Substitutions in an antibody Fv modelled against a bacterial tRNA-binding domain

The target is the tRNA-binding domain of the phenylalanine--tRNA ligase beta subunit from Pseudomonas aeruginosa.

Target sequence: AGAFSGVVVGEVLSTEQHPDADKLRVCQVSNGSETFQVVCGAPNVRAGLKIPFAMIGAELPDDFKIKKAKLRGVESFGMLCSAKELQISEENAGLLELPADAPVGQDVR

Starting Fv, with heavy (HC) and light (LC) chains each numbered sequentially: VH: QVQLVQSGAEVKKPGSSVKVSCKASGYTFTFYDISWVRQAPGQGLEWIGGIDPKNGKTNYNAKFQGRVTITVDKSTTTAYMELSSLRSEDTAVYFCARETYLGYRLGMDVWGQGTTVTVSS VL: DIQMTQSPSSLSASVGDRVTITCKASQSIDGDLAWYQQKPGKAPKFLIYAADNLESGVPDRFSGSGSGTDFTLTISSLQPEDFATYFCQQAYSDPLTFGQGTKLEIK

Modelled complex:
Amino acid sequence: AGAFSGVVVGEVLSTEQHPDADKLRVCQVSNGSETFQVVCGAPNVRAGLKIPFAMIGAELPDDFKIKKAKLRGVESFGMLCSAKELQISEENAGLLELPADAPVGQDVR
Amino acid sequence: QVQLVQSGAEVKKPGSSVKVSCKASGYTFTFYDISWVRQAPGQGLEWIGGIDPKNGKTNYNAKFQGRVTITVDKSTTTAYMELSSLRSEDTAVYFCARETYLGYRLGMDVWGQGTTVTVSS
Amino acid sequence: DIQMTQSPSSLSASVGDRVTITCKASQSIDGDLAWYQQKPGKAPKFLIYAADNLESGVPDRFSGSGSGTDFTLTISSLQPEDFATYFCQQAYSDPLTFGQGTKLEIK
């Protein structure tokens, strides 16, 4: 199935190197009203980026429910998504980059 | 499509070295780590080490300390694992694998077909 | 180093059976656990990530559970193509380590 829910336009406000994994970044992500810590391993994550932000409780294709997680010991409160994870396309090299003017907080659908 | 294709089987004498190649295609080579894992006949999987192709940074299982060198050639999108001072116990199938960190998918999502290395006199 | 211990080392079961394989970590790995399926003569295949999420294309008769130190892989109704060796792997810290494997034989 390609349907998903609970995914909004998010904005990456900042990233920091994960203390225990070179390929992971600890990010602060806004949904327009709140800021969430999200651990991300995508090579293109950076401050200022607009992306699909799957919040806690989001349901992604293939029955993937987003829960609070710990990734190499650091808490993550949601997930930043690629086009493939949302089944929009086969592109999975990194996060789906949304236009710079994408309205933060709006449902991505 | 994403693929890792390894070099062919090797027969080696004790004390010599072997260098196995792993050609990556179908994805951006520098975005994912490459790990090397071996499997002796009838045995389980043993992680040898890995490399970040972007900067060449390696980490090795201490068990292989001083005997293994993992390298990459970004222009050919190929990773290499060289194991020296071979012993009969190094007889195994050697796999390369792509390590992913995307989403919650921490693991080795794509594997090469394996390269059989036989060490015998 | 984090040791991963699987049980059983091998088992035989019939088509249609429910099969459970366990994996115990020597220290907490939170949920950073992967499962792999390996058929004879083939490379391992990525099966489950983050303890309980199926990799794309994996049949839904497979499921994973657990957190901390104790993890399980369950096949709800065994099929002939499930004959394989199954490995758990912690992705929590380097060096990455695998369980010793569980060989599943179909009667």

All structures and outcomes described here come from computation, and none reflects a measured affinity.

The first design makes the change LC L96R, which is computed to be neutral. The leucine, in CDR-L3, only grazes target R72. Arginine puts a second positive charge near that residue, with no evident net cost or benefit. The starting Fv remains the working design.

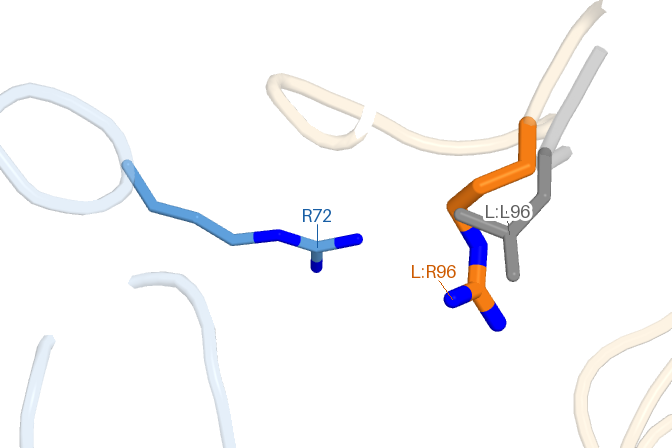
LC L96R beside target R72, with the old side chain in gray, the new one in orange and the target in blue. Each close-up shows one of several predicted models, with close polar atoms joined by dashes; only those that persist from model to model count as bonds in the text.

With HC L102R and LC A91V together, the modelled interaction gets stronger. In CDR-H3, the leucine rests against target A42 and N92. Arginine keeps the A42 contact and donates hydrogen bonds to the backbone of target N92 and A93, which a leucine side chain cannot do. LC 91 bonds to target R72 through its backbone as either alanine or valine. The contacts point to the arginine, but this design cannot separate the two changes. Both are carried forward.

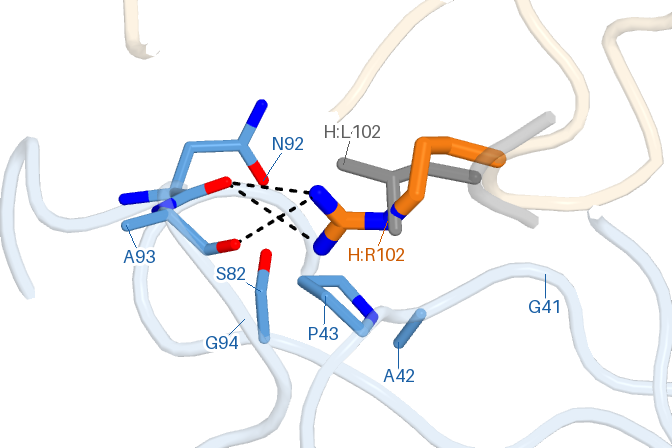
HC L102R with target A42, N92, A93 and their neighbors.

LC S93L is computed to be unfavorable. The CDR-L3 serine lies at the fringe of target R72, and leucine finds no lasting partner. Elsewhere, LC D30 gains a salt bridge to target K70, but HC F31 loses target A93 and LC N53 loses target F64, so the cost may be indirect. Serine stays.

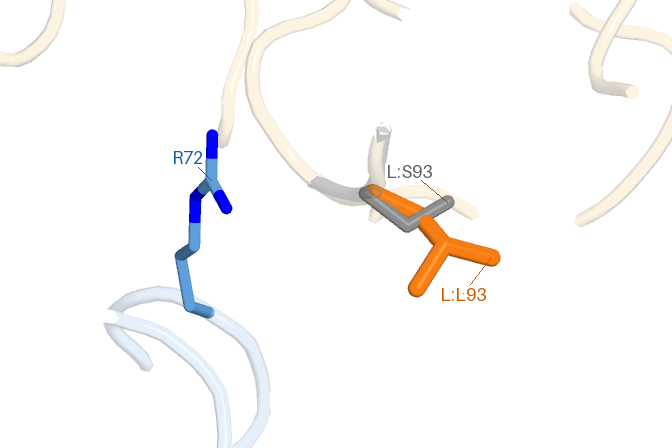
LC S93L near target R72.

Pairing HC R102Y with LC D52E is predicted to be severely damaging. Tyrosine spreads over target G41, A42, P43 and A93 but keeps only the A93 backbone hydrogen bond, while HC Y104 loses its hold on target F64 and the K67 backbone. Either acid at LC 52 forms a salt bridge with target K67. Tyrosine therefore seems the likelier cause, although it is not tested alone, and neither change is kept.

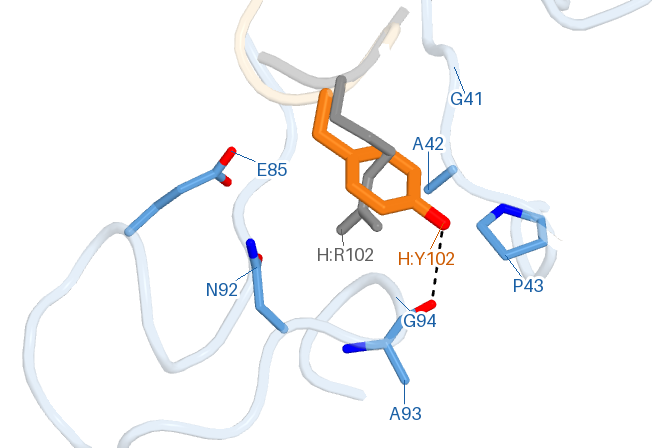
HC R102Y with target G41 to P43 and N92 to G94.

With HC G103M, the modelled interaction gets much weaker. This CDR-H3 glycine makes only marginal contact with target F64, M79 and E85. Methionine presses against all three, and LC N53 loses its contact with F64. The added packing evidently does not compensate, perhaps because the loop needs the small size or backbone freedom of glycine. The change is dropped.

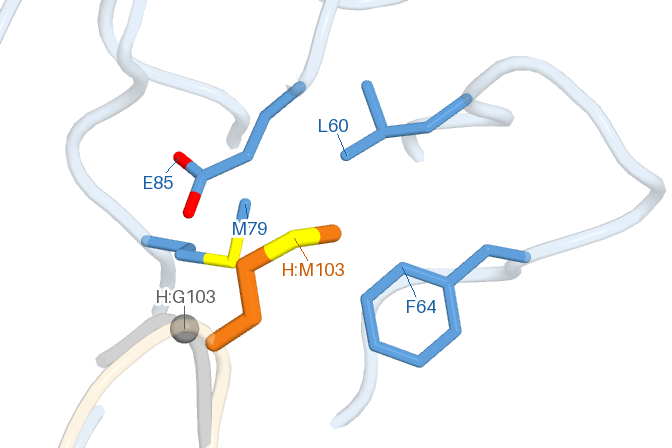
HC G103M among target L60, F64, M79 and E85.

The combination of HC Y101F and HC G103L is computed to be strongly unfavorable. Phenylalanine preserves the ring contacts with target K23 and L24 and adds G41, while leucine meets target F64, M79 and E85. Between them, HC R102 trades its contact with target A42 and its bond to the N92 backbone for a salt bridge with E85. The methionine result casts suspicion on position 103, though Y101F may contribute. The working design is unchanged.

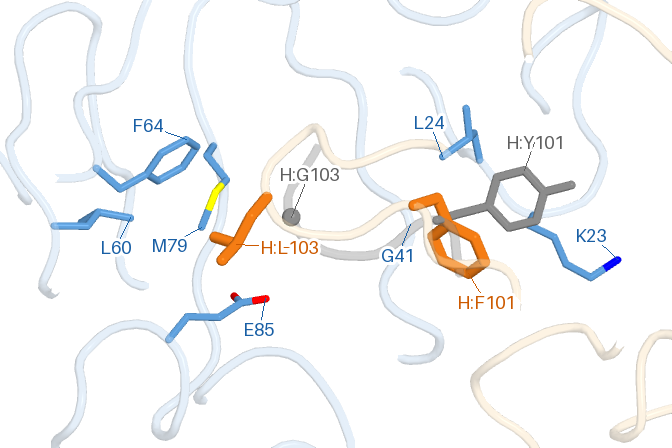
HC Y101F and HC G103L with target K23, L24, F64, M79 and E85.

HC G103I is predicted to be highly damaging. Isoleucine reaches beyond the glycine's faint contacts to lie against target V39, L71, S76 and M79. HC R102 again leaves target A42 and N92, this time for E85 and the L80 backbone. A bulky residue at 103 appears to rearrange the loop's contacts at a net cost, and glycine is retained.

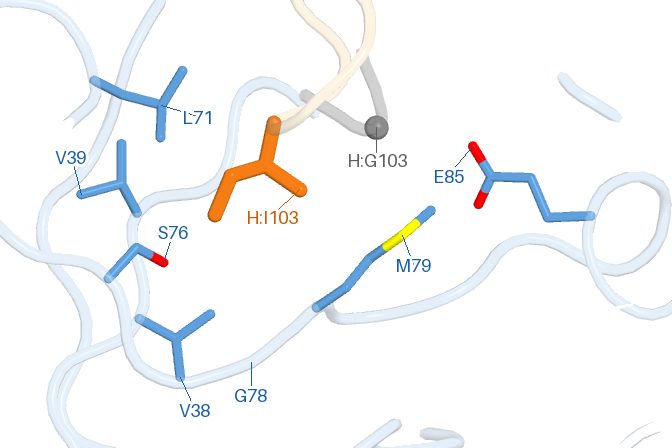
HC G103I among target V39, L71, S76 and M79.

HC L106F is computed to be favorable. The CDR-H3 leucine scarcely reaches target L71 and R72, whereas the larger ring settles against both L24 and L71, plausibly filling a hydrophobic gap. Nearby, HC Y101 gains a hydrogen bond to target R72, and HC Y104 shifts from target L71 to I66 and M79. Phenylalanine joins the working design.

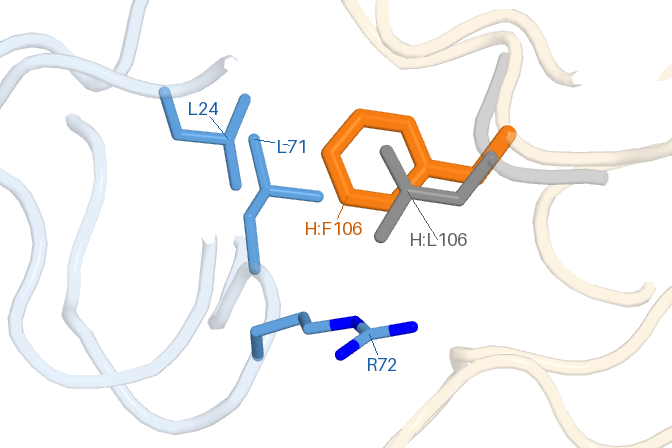
HC L106F with target L24, L71 and R72.

With LC D52E alone, the modelled interaction gets slightly stronger. Both acids pair with target K67 from CDR-L2, and no other contact changes. The extra methylene may ease the geometry of the salt bridge, but the contacts do not explain the small gain. The change is kept, and its effect suggests that tyrosine caused the earlier loss with HC R102Y and LC D52E.

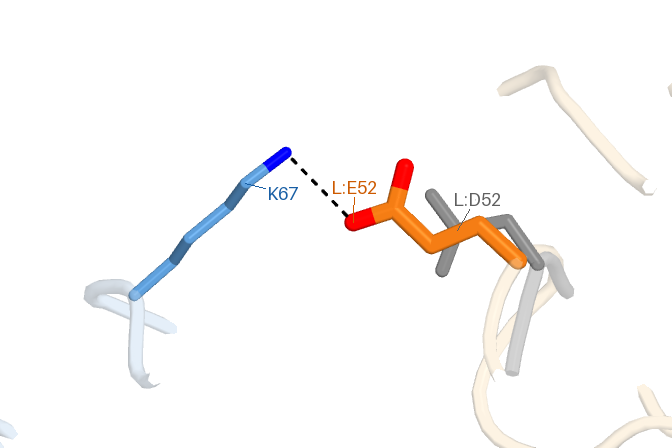
LC D52E beside target K67.

HC Y104F is predicted to be damaging. The CDR-H3 tyrosine lies on a hydrophobic patch formed by target F64, I66, A69 and M79, and it hydrogen bonds to the K67 backbone. Phenylalanine loses that bond and the I66 contact. The hydroxyl probably fixes the ring in position as well as supplying a polar interaction, and tyrosine remains.

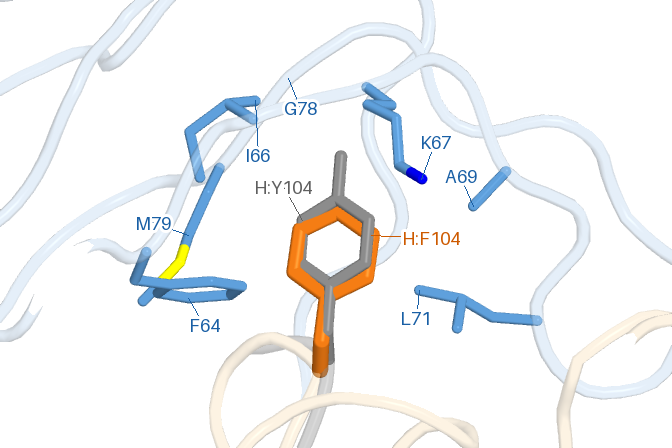
HC Y104F with target F64, I66, K67, A69 and M79.

When LC E52S is introduced, the modelled interaction gets weaker. Short and uncharged, serine gives up the salt bridge to target K67 and makes no persistent contact in its place. The adjacent LC N53 also loses target F64. An acid seems to be useful opposite this lysine, and the working design keeps glutamate.

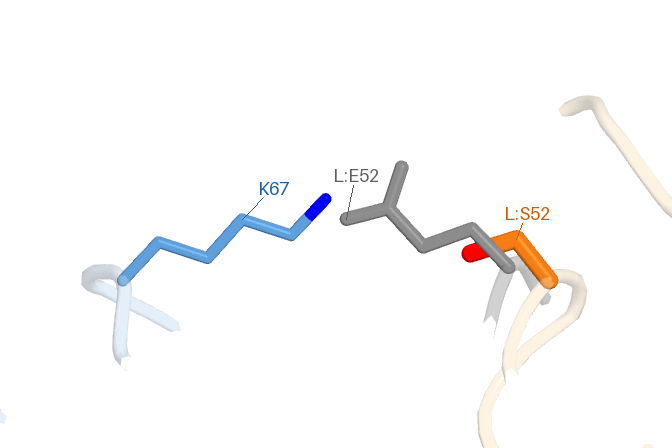
LC E52S near target K67.

HC R102L, a return to the starting residue, is computed to be strongly unfavorable. Leucine touches target A42 and N92 but cannot replace the arginine's hydrogen bond to the N92 backbone. HC Y101 also loses contact with target R72, and HC Y104 with target I66. Because LC V91 is still present, this comparison shows a contribution from the arginine itself, which is retained.

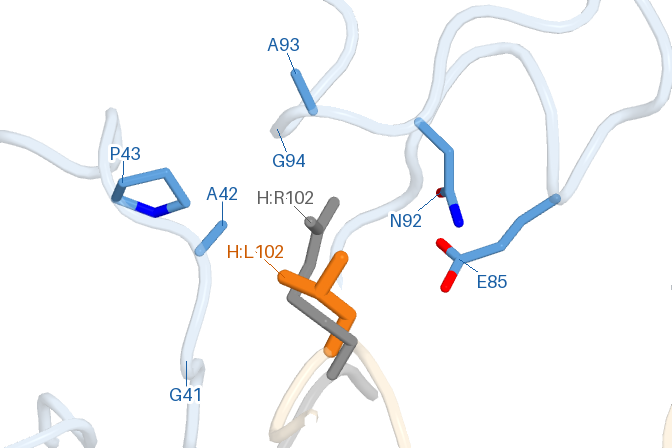
HC R102L with target A42, P43, N92 and A93.

LC D32N is predicted to be advantageous. The CDR-L1 aspartate hydrogen bonds to the backbone of target R72, while asparagine bonds to that of K70. An amide can donate to a backbone carbonyl, which may suit this site better than a carboxylate. LC V91 loses its bond to target R72, but HC D52 and HC N55 gain contacts with target D22, and HC Y101 reaches target A21, so the benefit may be spread across both chains. The change is carried forward.

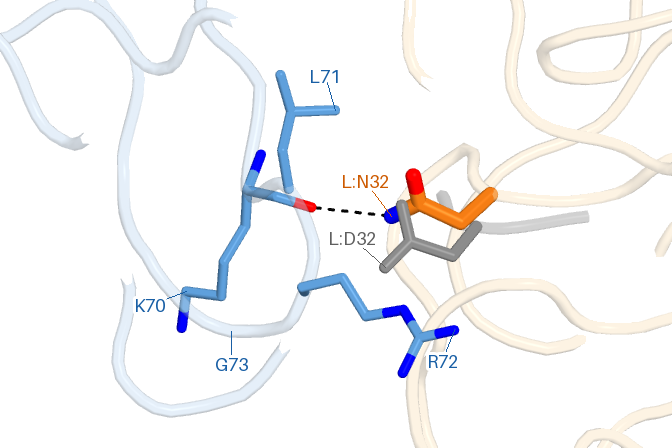
LC D32N alongside target K70 to G73.

With HC R102L applied to this new working design, the modelled interaction gets weaker. Arginine here contacts target A42 and G94 and bonds to the backbone of N92 and A93, whereas leucine only rests against A42 and N92. The penalty is smaller than before but again consistent with the loss of hydrogen bonding. Arginine stays.

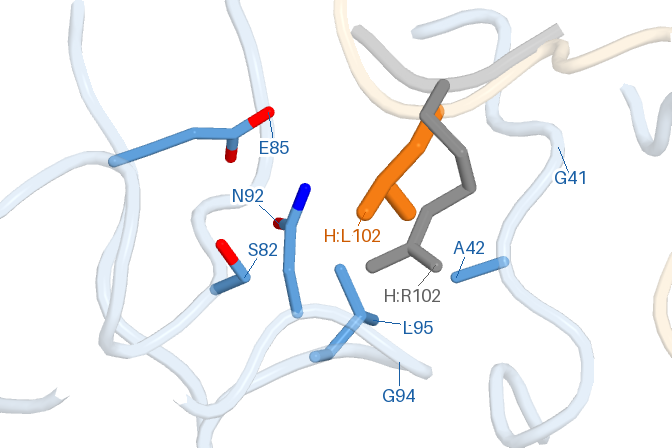
HC R102L with target A42, N92, G94 and L95.

LC E52D is predicted to be tolerated, with no clear gain or loss. The salt bridge to target K67 survives the shorter side chain, and a few packing contacts shift elsewhere. Together with the slight effect of the opposite change, this suggests that charge matters more than length here. Glutamate is left in place.

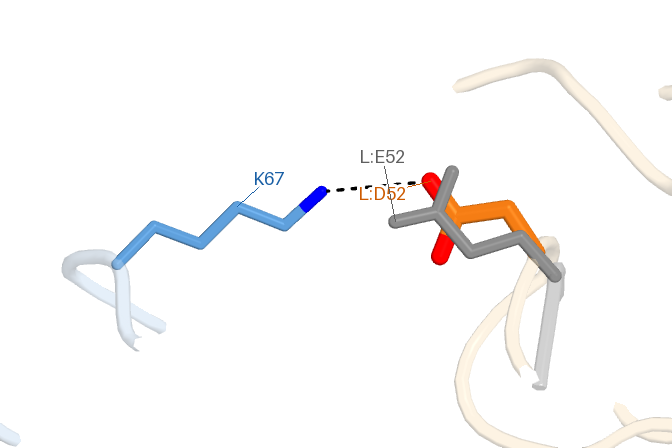
LC E52D beside target K67.

LC S93W leaves the modelled interaction about the same. Where serine merely brushes target R72, tryptophan extends to D20 and G73. However, HC D52 and HC K57 lose contacts with target D22, including a salt bridge, which may offset the new packing. The change is not adopted.

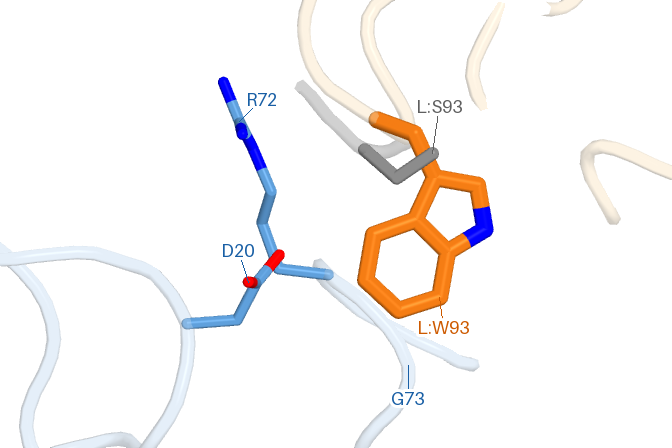
LC S93W with target D20, R72 and G73.

HC Y32N is computed to be neutral. Both residues at this CDR-H1 position make only glancing contact with target K23, so the ring appears dispensable. Salt bridges from HC D33 to target K23 and from HC K57 to target D22 disappear as some packing is gained, and the contacts do not make clear why this costs so little. The working design keeps tyrosine.

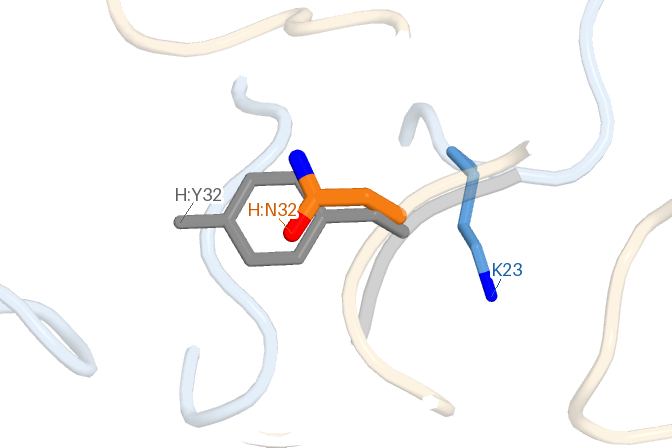
HC Y32N near target K23.

HC R102N is predicted to be damaging. Asparagine only skims target E85 and N92, losing the arginine's packing against A42 and G94 and its bonds to the N92 and A93 backbone. Polarity alone seems insufficient without the length to reach this loop, and the change is discarded.

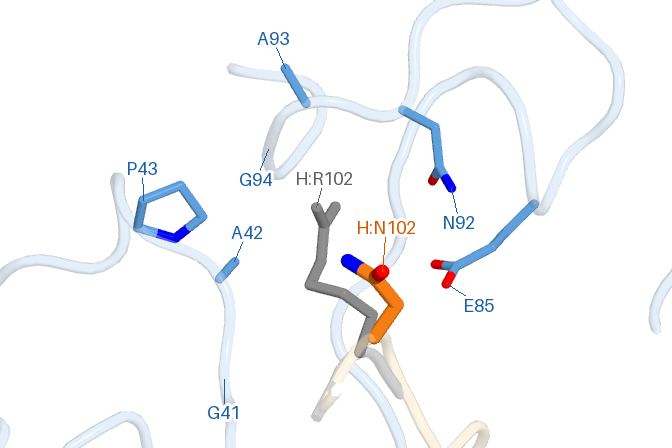
HC R102N with target A42, E85 and N92 to G94.

The best design overall carries HC L102R, HC L106F, LC D32N, LC D52E and LC A91V. Its modelled interaction is much stronger than that of the starting Fv, and its interface is predicted with confidence.

Final sequence: VH: QVQLVQSGAEVKKPGSSVKVSCKASGYTFTFYDISWVRQAPGQGLEWIGGIDPKNGKTNYNAKFQGRVTITVDKSTTTAYMELSSLRSEDTAVYFCARETYRGYRFGMDVWGQGTTVTVSS VL: DIQMTQSPSSLSASVGDRVTITCKASQSIDGNLAWYQQKPGKAPKFLIYAAENLESGVPDRFSGSGSGTDFTLTISSLQPEDFATYFCQQVYSDPLTFGQGTKLEIK

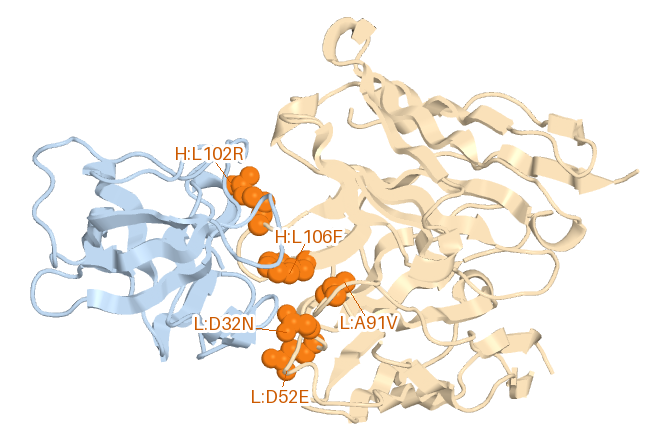
The whole final complex, with the target in pale blue, the binder in pale orange and the side chains that differ from the start as orange spheres.

Against this target, the predictions favor an interface centered on CDR-H3. They prefer arginine at HC 102, a long hydrogen bond donor that reaches the backbone of target N92 and A93. At HC 104 they prefer tyrosine, which covers target F64, I66, A69 and M79 while bonding to the K67 backbone, and at HC 106 a phenylalanine that spans target L24 and L71. In the light chain, they favor asparagine at LC 32 against the target K70 backbone and either acid at LC 52 opposite target K67. Around this core, the final model places HC Y101 on target A21, K23 and L24, and pairs HC D33 and HC D52 with target K23, HC K57 with target D22, and LC D94 with target R72, although no design tests these positions singly.

The predictions argue most consistently against replacing HC G103 with a bulky hydrophobic residue, even one that adds contacts. They also disfavor leucine, asparagine and probably tyrosine at HC 102, removal of the HC Y104 hydroxyl, and loss of the charge at LC 52. The changes tried at the peripheral positions HC 32, LC 93 and LC 96 bring no predicted benefit, and leucine at LC 93 is computed to be unfavorable.